Shaping a minibinder for UPF0102 protein H8696_03905

The target is the bacterial UPF0102 protein H8696_03905, and the binder is a 69-residue miniprotein.

Target sequence: MSRMLKDVGDRGEALAAAYLESKGCRILARNFRTKMGELDIVAQEPGNRVVFVEVKTRRGNLYGSGAEAVTAAKQRHLLLAAEVFLSQRKLWDLPMRFDVVEITWRGDEPLIRHIENAFGA

Starting binder sequence: MLSESEERELIRLFRAISPRFGGLTDIDEAVDVMEFLKSLIEKGEKDIKKELEKFLKENHPELYKKYTQ

Computed backbone of the complex, before any changes:
């Protein structure tokens, strides 16, 4: 991956975390990795719901394509990784959901699209 | 490969057993348990609890103690 694409992704994930905090969420983890999958951001709403957030970052062309969907195979890996996280942190009794935060960069100007309940049970 | 319904069964089962361990705080152990349960479901194993106990006794004795206490 080129340095430019990595820098865009890193900035996007940091922006997504800040956005979630601005909405009152507490960030519980970033880049939680298992052999089964990786969780980009794990956040908790003020009402205790755990929100697993997939961050999609892209540059430029609003005409090119719509947001790329999280594949069925990736969704399955994220579901299993989420269950590992919930077990590790003893949060298995709390409600949870999967969101996507999509960030499109036009130069240095970000456009944020937050899709709640993007996939899951 | 698991069907969608089998995958939901795996998730329900893993979530149900986590409290018996007080949470699976070691990520590698948690994944090992998850993958073992997945293999049992793939095989159509009828006595998952018995097979899980055998697996824990052999491979994760401290989890076995928690699970059987």
């Amino acid at each position: 991956m080129s340095r430019m694409l990595k820098d865009v992704g890193d900035r996007g994930e940091a922006l997504a975390a800040a956005y979630l905090e601005s909405k009152g969420c507490r960030i519980l983890a970033r880049n939680f990795r298992t052999k089964m999958g990786e969780l980009d951001i794990v956040a908790q709403e003020p009402g205790n719901r755990v929100v697993f957030v997939e961050v999609k970052t892209r540059r430029g062309n609003l005409y090119g394509s719509g947001a790329e969907a999280v594949t069925a195979a990736k969704q399955r890996h994220l579901l299993l990784a989420a269950e590992v996280f919930l077990s590790q942190r003893k949060l298995w009794d709390l409600p949870m959901r999967f969101d996507v935060v999509e960030i499109t960069w036009r130069g240095d100007e970000p456009l944020i699209r937050h899709i709640e309940n993007a996939f899951g049970a | 490969m698991l069907s969608e319904s089998e995958e939901r069964e795996l998730i329900r089962l893993f979530r149900a057993i986590s409290p018996r361990f007080g949470g699976l705080t070691d990520i590698d152990e948690a994944v090992d348990v998850m993958e073992f349960l997945k293999s049992l479901i793939e095989k159509g194993e009828k006595d998952i609890k018995k097979e899980l106990e055998k697996f824990l006794k052999e491979n994760h004795p401290e989890l076995y103690k928690k699970y059987t206490q």

The site centers on a target helix bearing R76, L79, L80, E83, V84, S87 and Q88. It is flanked on one side by the target's F32, T34, K35 and M36, and on the other by K90, W92, D93 and M96. The structures and binding effects described here, however plausible, are only computed predictions, not measurements.

Each variant mutates the reference, meaning the best binder so far, and is compared with it. The first reference is the starting design.

I11S and R15Q change the binder's first helix, where I11 rests against target L80 and E83, and R15 forms a salt bridge with E83. Does this pair raise, lower or preserve predicted binding? It lowers it sharply. The binder shifts: S11 only grazes target L79, G120 and A121, Q15 lies against L79 and M96, and binder F14 leaves V84 and S87 for L79. Losing both nonpolar bulk and a charge pair probably unseats the helix, though the two effects cannot be separated.

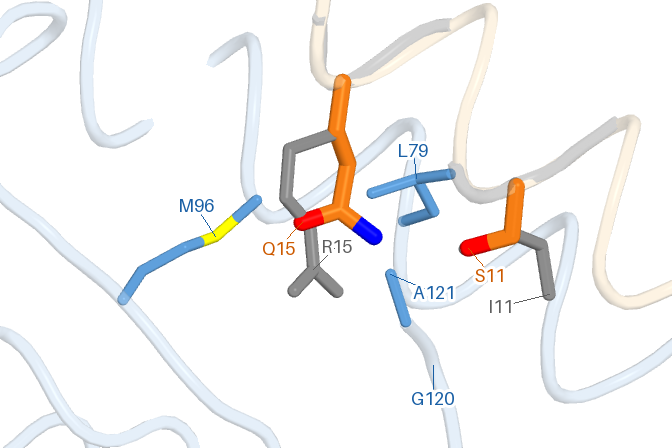
I11S and R15Q near target L79, M96, G120 and A121, with the old binder laid onto the new pose; old side chains are gray, new ones orange and target residues blue. Here and below, any dashes link polar atoms that lie close in one sampled model; the text counts only contacts that most of the models share.

F14L and R15F alter the same helix. Binder F14 covers target E83, V84 and S87, while R15 pairs with E83. Is this variant predicted to weaken or strengthen the association? It weakens it greatly. No reliable bound arrangement emerges, so there are no new contacts to read. Leucine may cover the target helix less well than a ring, and phenylalanine cannot balance E83's charge, but either or both could be responsible.

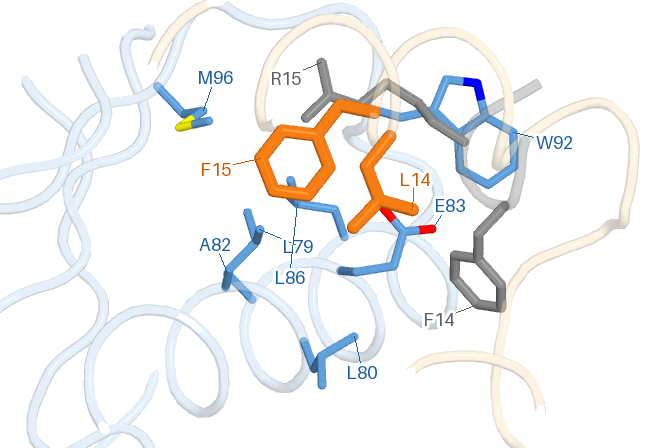
F14L and R15F with target L79, L80, A82, E83, L86, W92 and M96.

T25D sits in the loop between the binder's first two helices, where T25 just brushes target Q88. True or false: with T25D, the binder is predicted to bind less well than the reference? True, it binds less well in the model. D25 gains a hydrogen bond to Q88 involving the backbone, but binder F14 loses its packing with V84, and binder S18 with S87 and W92. A small local gain seems to cost fit elsewhere, although the contacts do not show why.

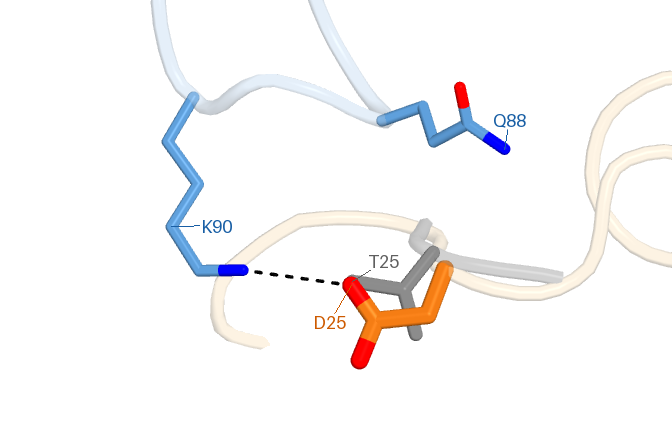
T25D beside target Q88 and K90.

P19K replaces a proline at the end of the binder's first helix that leans on target W92. Weaker or stronger: the binder with P19K? Stronger, by prediction. K19 still lies against W92 and adds a salt bridge to target D93, while binder R15 gains a hydrogen bond to the W92 backbone. Lysine likely suits this spot because its hydrocarbon stem can rest on the ring while its charged tip reaches the aspartate. P19K is carried into the reference.

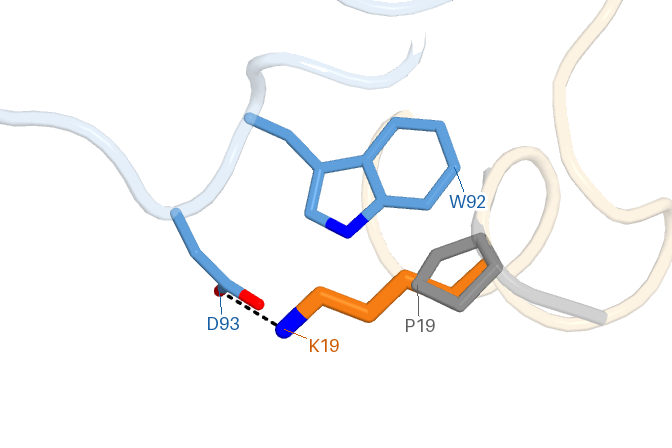
P19K beside target W92 and D93.

L24A and E35D come as a pair. Binder loop residue L24 hydrogen-bonds to target S87, including backbone to backbone, and E35 in the second helix barely reaches target M36. How would you describe their impact on predicted binding? Strongly negative, most likely. D35 forms a salt bridge with target K35, but A24 loses the backbone-to-backbone bond while otherwise staying bonded to S87. Binder I11 and S18 stop packing against L79 and S87, respectively. Alanine may be too small to support the loop, though E35D could share the blame.

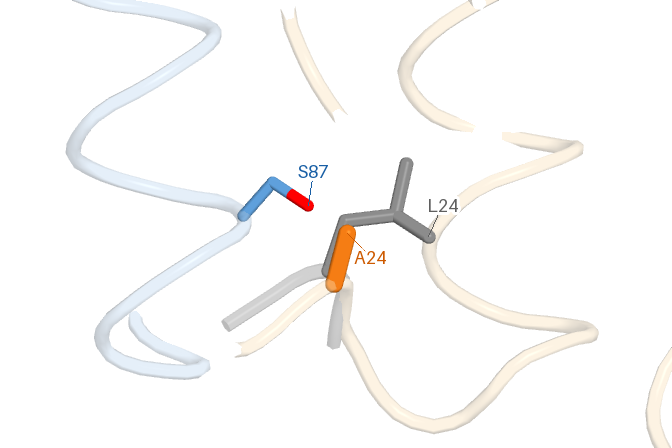
L24A beside target S87.

F14L and A30S change residues on different binder helices. F14 lies over target E83, V84 and S87, and A30 also meets V84. Would you expect them to help the binder engage the target? No, they should hinder it severely. The prediction settles on no trustworthy placement. Removing a ring and adding a hydroxyl plausibly spoils the nonpolar cover over V84. Both variants containing F14L fare badly, which casts suspicion on it without isolating it.

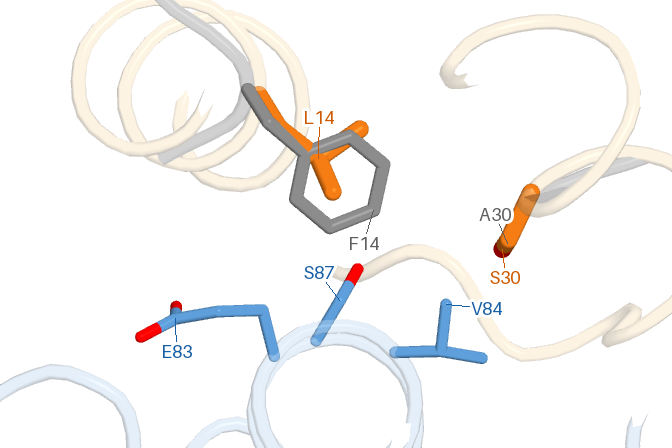
F14L and A30S near target E83, V84 and S87, with the variant laid onto the earlier design's pose.

K19L and L24Q replace the lysine that contacts target W92 and D93, and the leucine whose backbone bonds to target S87. Do they raise, lower or preserve predicted binding? They lower it by a wide margin. L19 still meets W92 but cannot pair with D93. Q24 keeps the S87 bonds, yet binder S18 no longer packs against S87 or W92. The missing salt bridge and a polar side chain at 24 may both contribute; the backbone bonds alone are evidently not enough.

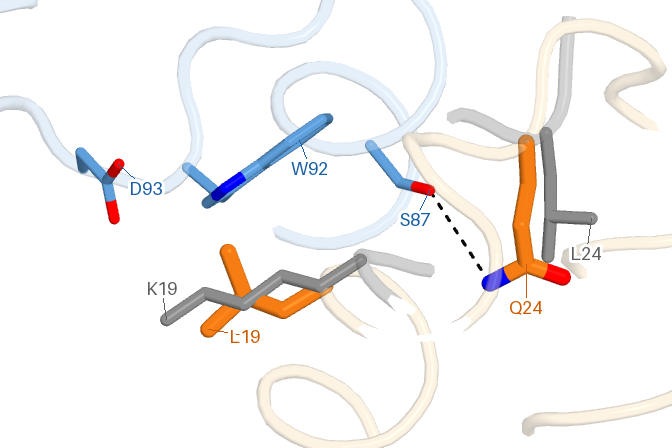
K19L and L24Q with target S87, W92 and D93.

L24P changes only the binder leucine that hydrogen-bonds to target S87. Is this variant predicted to weaken or strengthen the association? It weakens it. P24 merely skims S87 and Q88, with the hydrogen bonds gone, and binder S18 loses its packing against S87. Proline lacks a backbone NH and restricts the chain, which probably keeps the loop from meeting the serine properly.

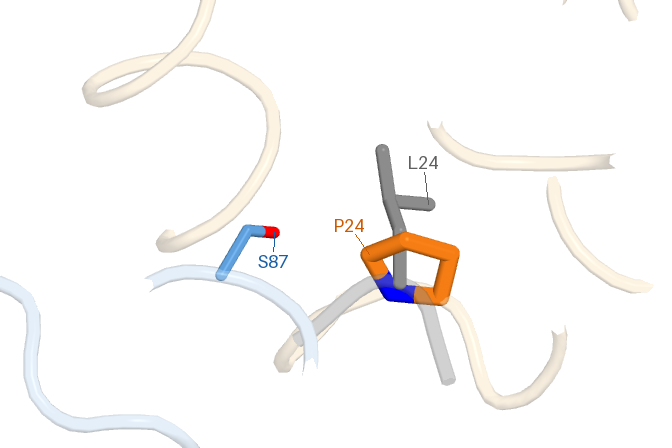
L24P beside target S87.

L24I swaps that same S87-bonded leucine for its isomer. True or false: the binder is now predicted to bind less well than the reference? False; it binds about as well in the model. I24 retains a hydrogen bond to target S87 through its backbone, though the backbone-to-backbone one disappears, as does the bond from binder R15 to target W92. Those particular links seem dispensable with a similarly bulky nonpolar residue here. The reference keeps leucine.

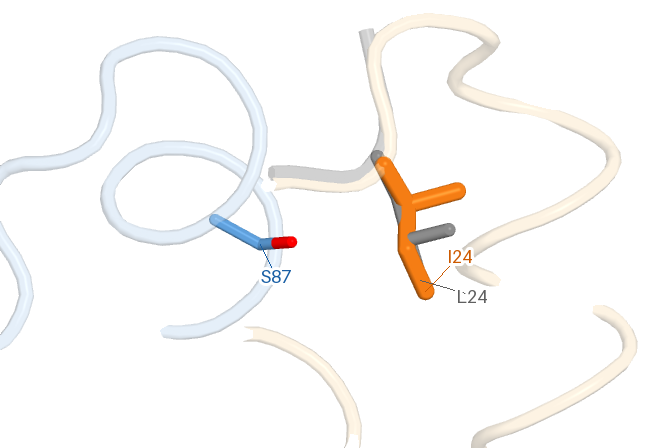
L24I beside target S87.

I27V shortens a residue in the binder's second helix that nestles against target F32, T34 and Q88. Weaker or stronger: the binder with I27V? Neither, according to the prediction. V27 holds on to F32 and T34 but not Q88, and binder E7 stops packing against target R76. Valine's similar branched shape apparently preserves the packing that matters. The reference is unchanged.

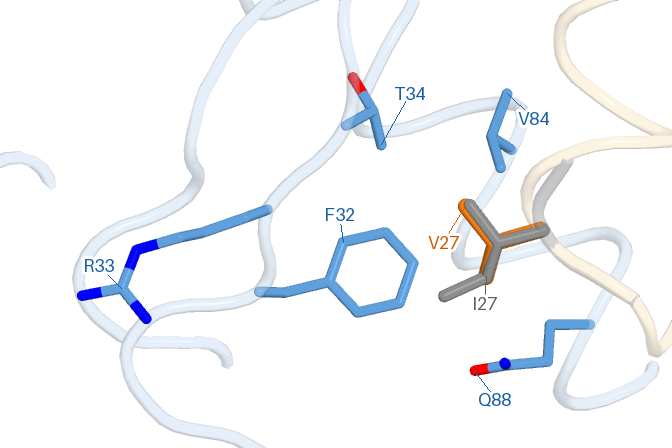
I27V among target F32, R33, T34, V84 and Q88.

I27Y puts an aromatic ring in place of the isoleucine touching target F32, T34 and Q88. How would you describe its impact on predicted binding? Heavily negative, most likely. Y27 lies against T34, K35 and V84, away from F32. Binder E7, R15 and S18 also lose contacts with target R76, W92 and S87, respectively. Tyrosine is probably too large for a space that accepts isoleucine or valine, and so displaces the binder.

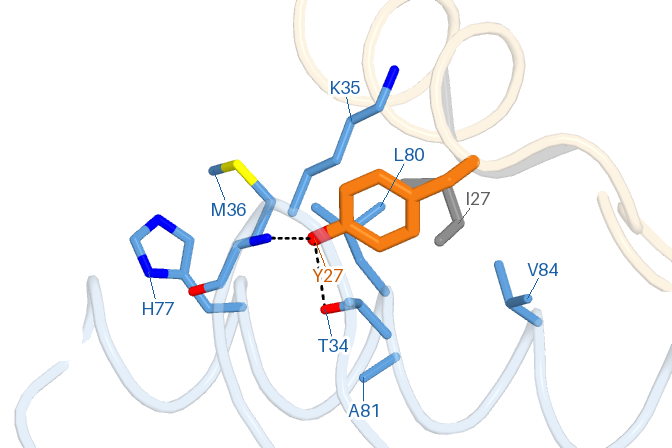
I27Y near target T34, K35, M36, H77, L80, A81 and V84, with the old binder laid onto the new pose.

E7F and K38M replace charged binder residues. In the reference, E7 on the first helix lies against target R76 and L79, while K38 on the second has no consistent target contact. Would you expect the pair to help the binder engage the target? Yes, it should help. F7 spans R76, L79 and L80, and M38 lightly touches target M36 and L80. Binder L2 and S3 now hydrogen-bond to R76 through their backbones and E4 forms a salt bridge with it, although R15 loses its bond to W92. Better cover of the target's leucines, with R76 finding polar partners nearby, is a likely explanation, but neither mutation is tested alone. Both join P19K in the reference.

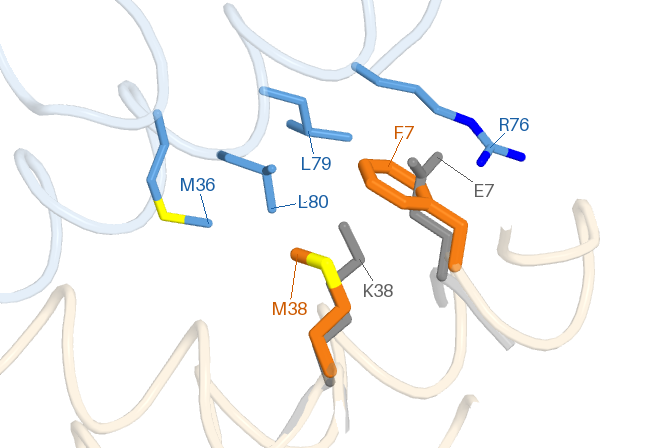
E7F and K38M with target M36, R76, L79 and L80.

L24I is now applied to this reference, where the binder's L24 still hydrogen-bonds to target S87. Does it raise, lower or preserve predicted binding? It preserves it. I24 again gives up the backbone-to-backbone link but stays bonded to S87, suggesting that either isomer supports the loop. Leucine stays.

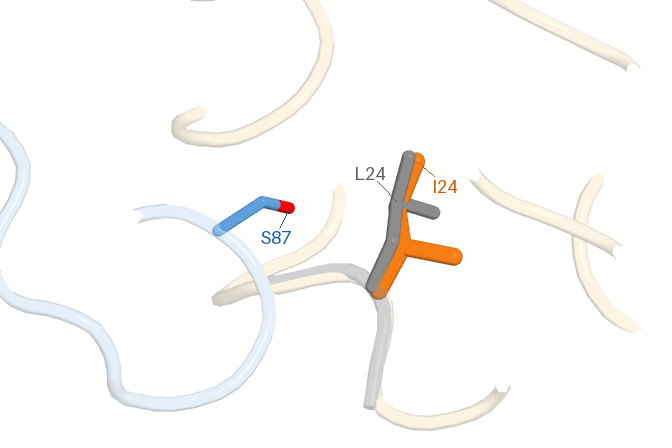
L24I next to target S87.

I27V also returns, replacing the binder isoleucine that contacts target F32, T34 and Q88. Is it predicted to weaken or strengthen the association? It does neither. V27 keeps F32 and T34 and exchanges Q88 for V84, so a compact nonpolar side chain again appears sufficient. Isoleucine is retained.

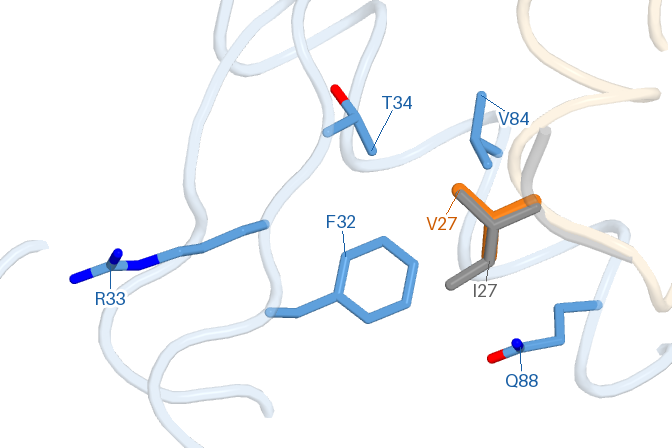
I27V with target F32, R33, T34, V84 and Q88.

I17V trims a residue in the binder's first helix that makes no lasting contact with the target. True or false: this variant is predicted to bind less well than the reference? False; modelled binding is about the same. V17 stays clear of the target too, so this conservative change presumably leaves the interface alone. It is not adopted.

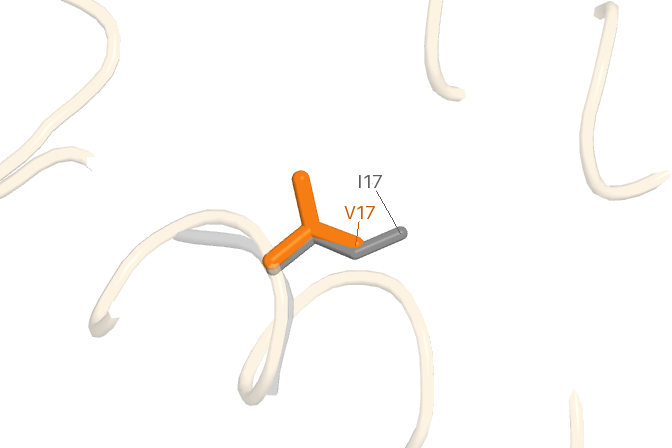
I17V, with no target residue close enough to be drawn.

T25D and I27V are combined on a reference in which binder T25 hydrogen-bonds through its backbone to target Q88, and I27 meets F32, T34 and Q88. Weaker or stronger: the binder with both? Neither, as predicted. D25 keeps the Q88 bond and adds a salt bridge to target K90, while V27 contacts F32, T34 and V84. The new charge pair may offset whatever aspartate cost earlier, but the surrounding sequence differs too, so that is uncertain. Neither mutation is kept.

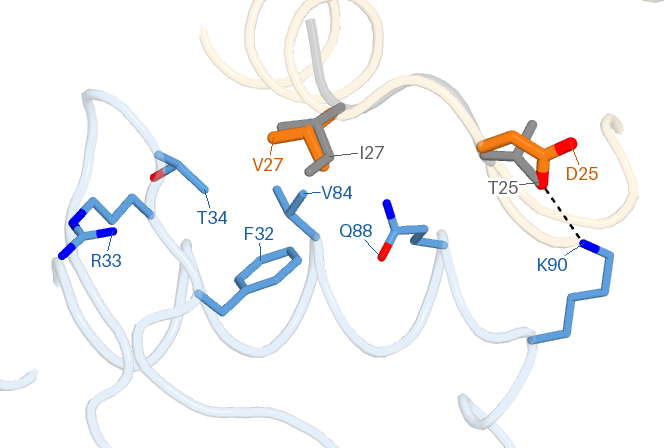
T25D and I27V with target F32, R33, T34, V84, Q88 and K90.

The best design overall carries E7F, P19K and K38M. It is predicted to bind better than the starting design, with a confidently modelled interface.

Final binder sequence: MLSESEFRELIRLFRAISKRFGGLTDIDEAVDVMEFLMSLIEKGEKDIKKELEKFLKENHPELYKKYTQ

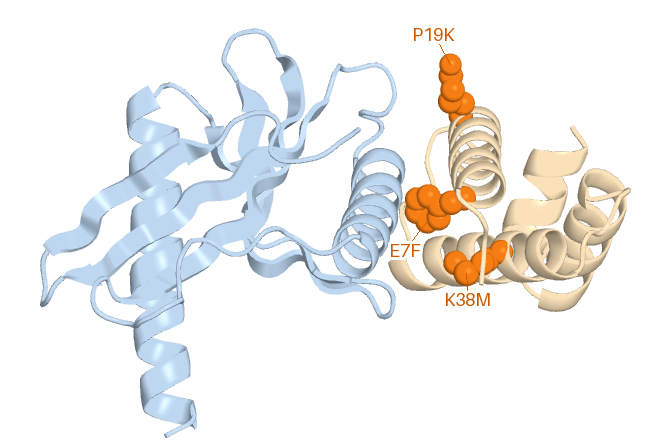
The whole final complex, with the target pale blue, the binder pale orange and the side chains that differ from the start as orange spheres.

What does this target want from a binder? The predictions favor nonpolar cover along its helix from L79 to V84, supplied by binder F7, I11, F14, A30 and M34, with M38 at the edge. Around that core, they favor matched polar partners: binder E4 and the nearby backbone for target R76, R15 for E83, S18 for S87, and a long, positive side chain at 19 that lies on W92 and reaches D93. Binder position 24 does best with leucine or isoleucine and a backbone bond to S87. Position 27 suits isoleucine or valine against target F32 and T34, with binder V31 covering the adjoining loop.

The predictions argue against proline at 24 and tyrosine at 27, while aspartate at 25 is neutral at best. Shrinking I11, F14 or L24, making A30 or L24 polar, and removing the charge at 15 or 19 also look risky, though that evidence comes only from paired mutations. An added salt bridge is no guarantee of better predicted binding, and seems most useful when the surrounding packing survives.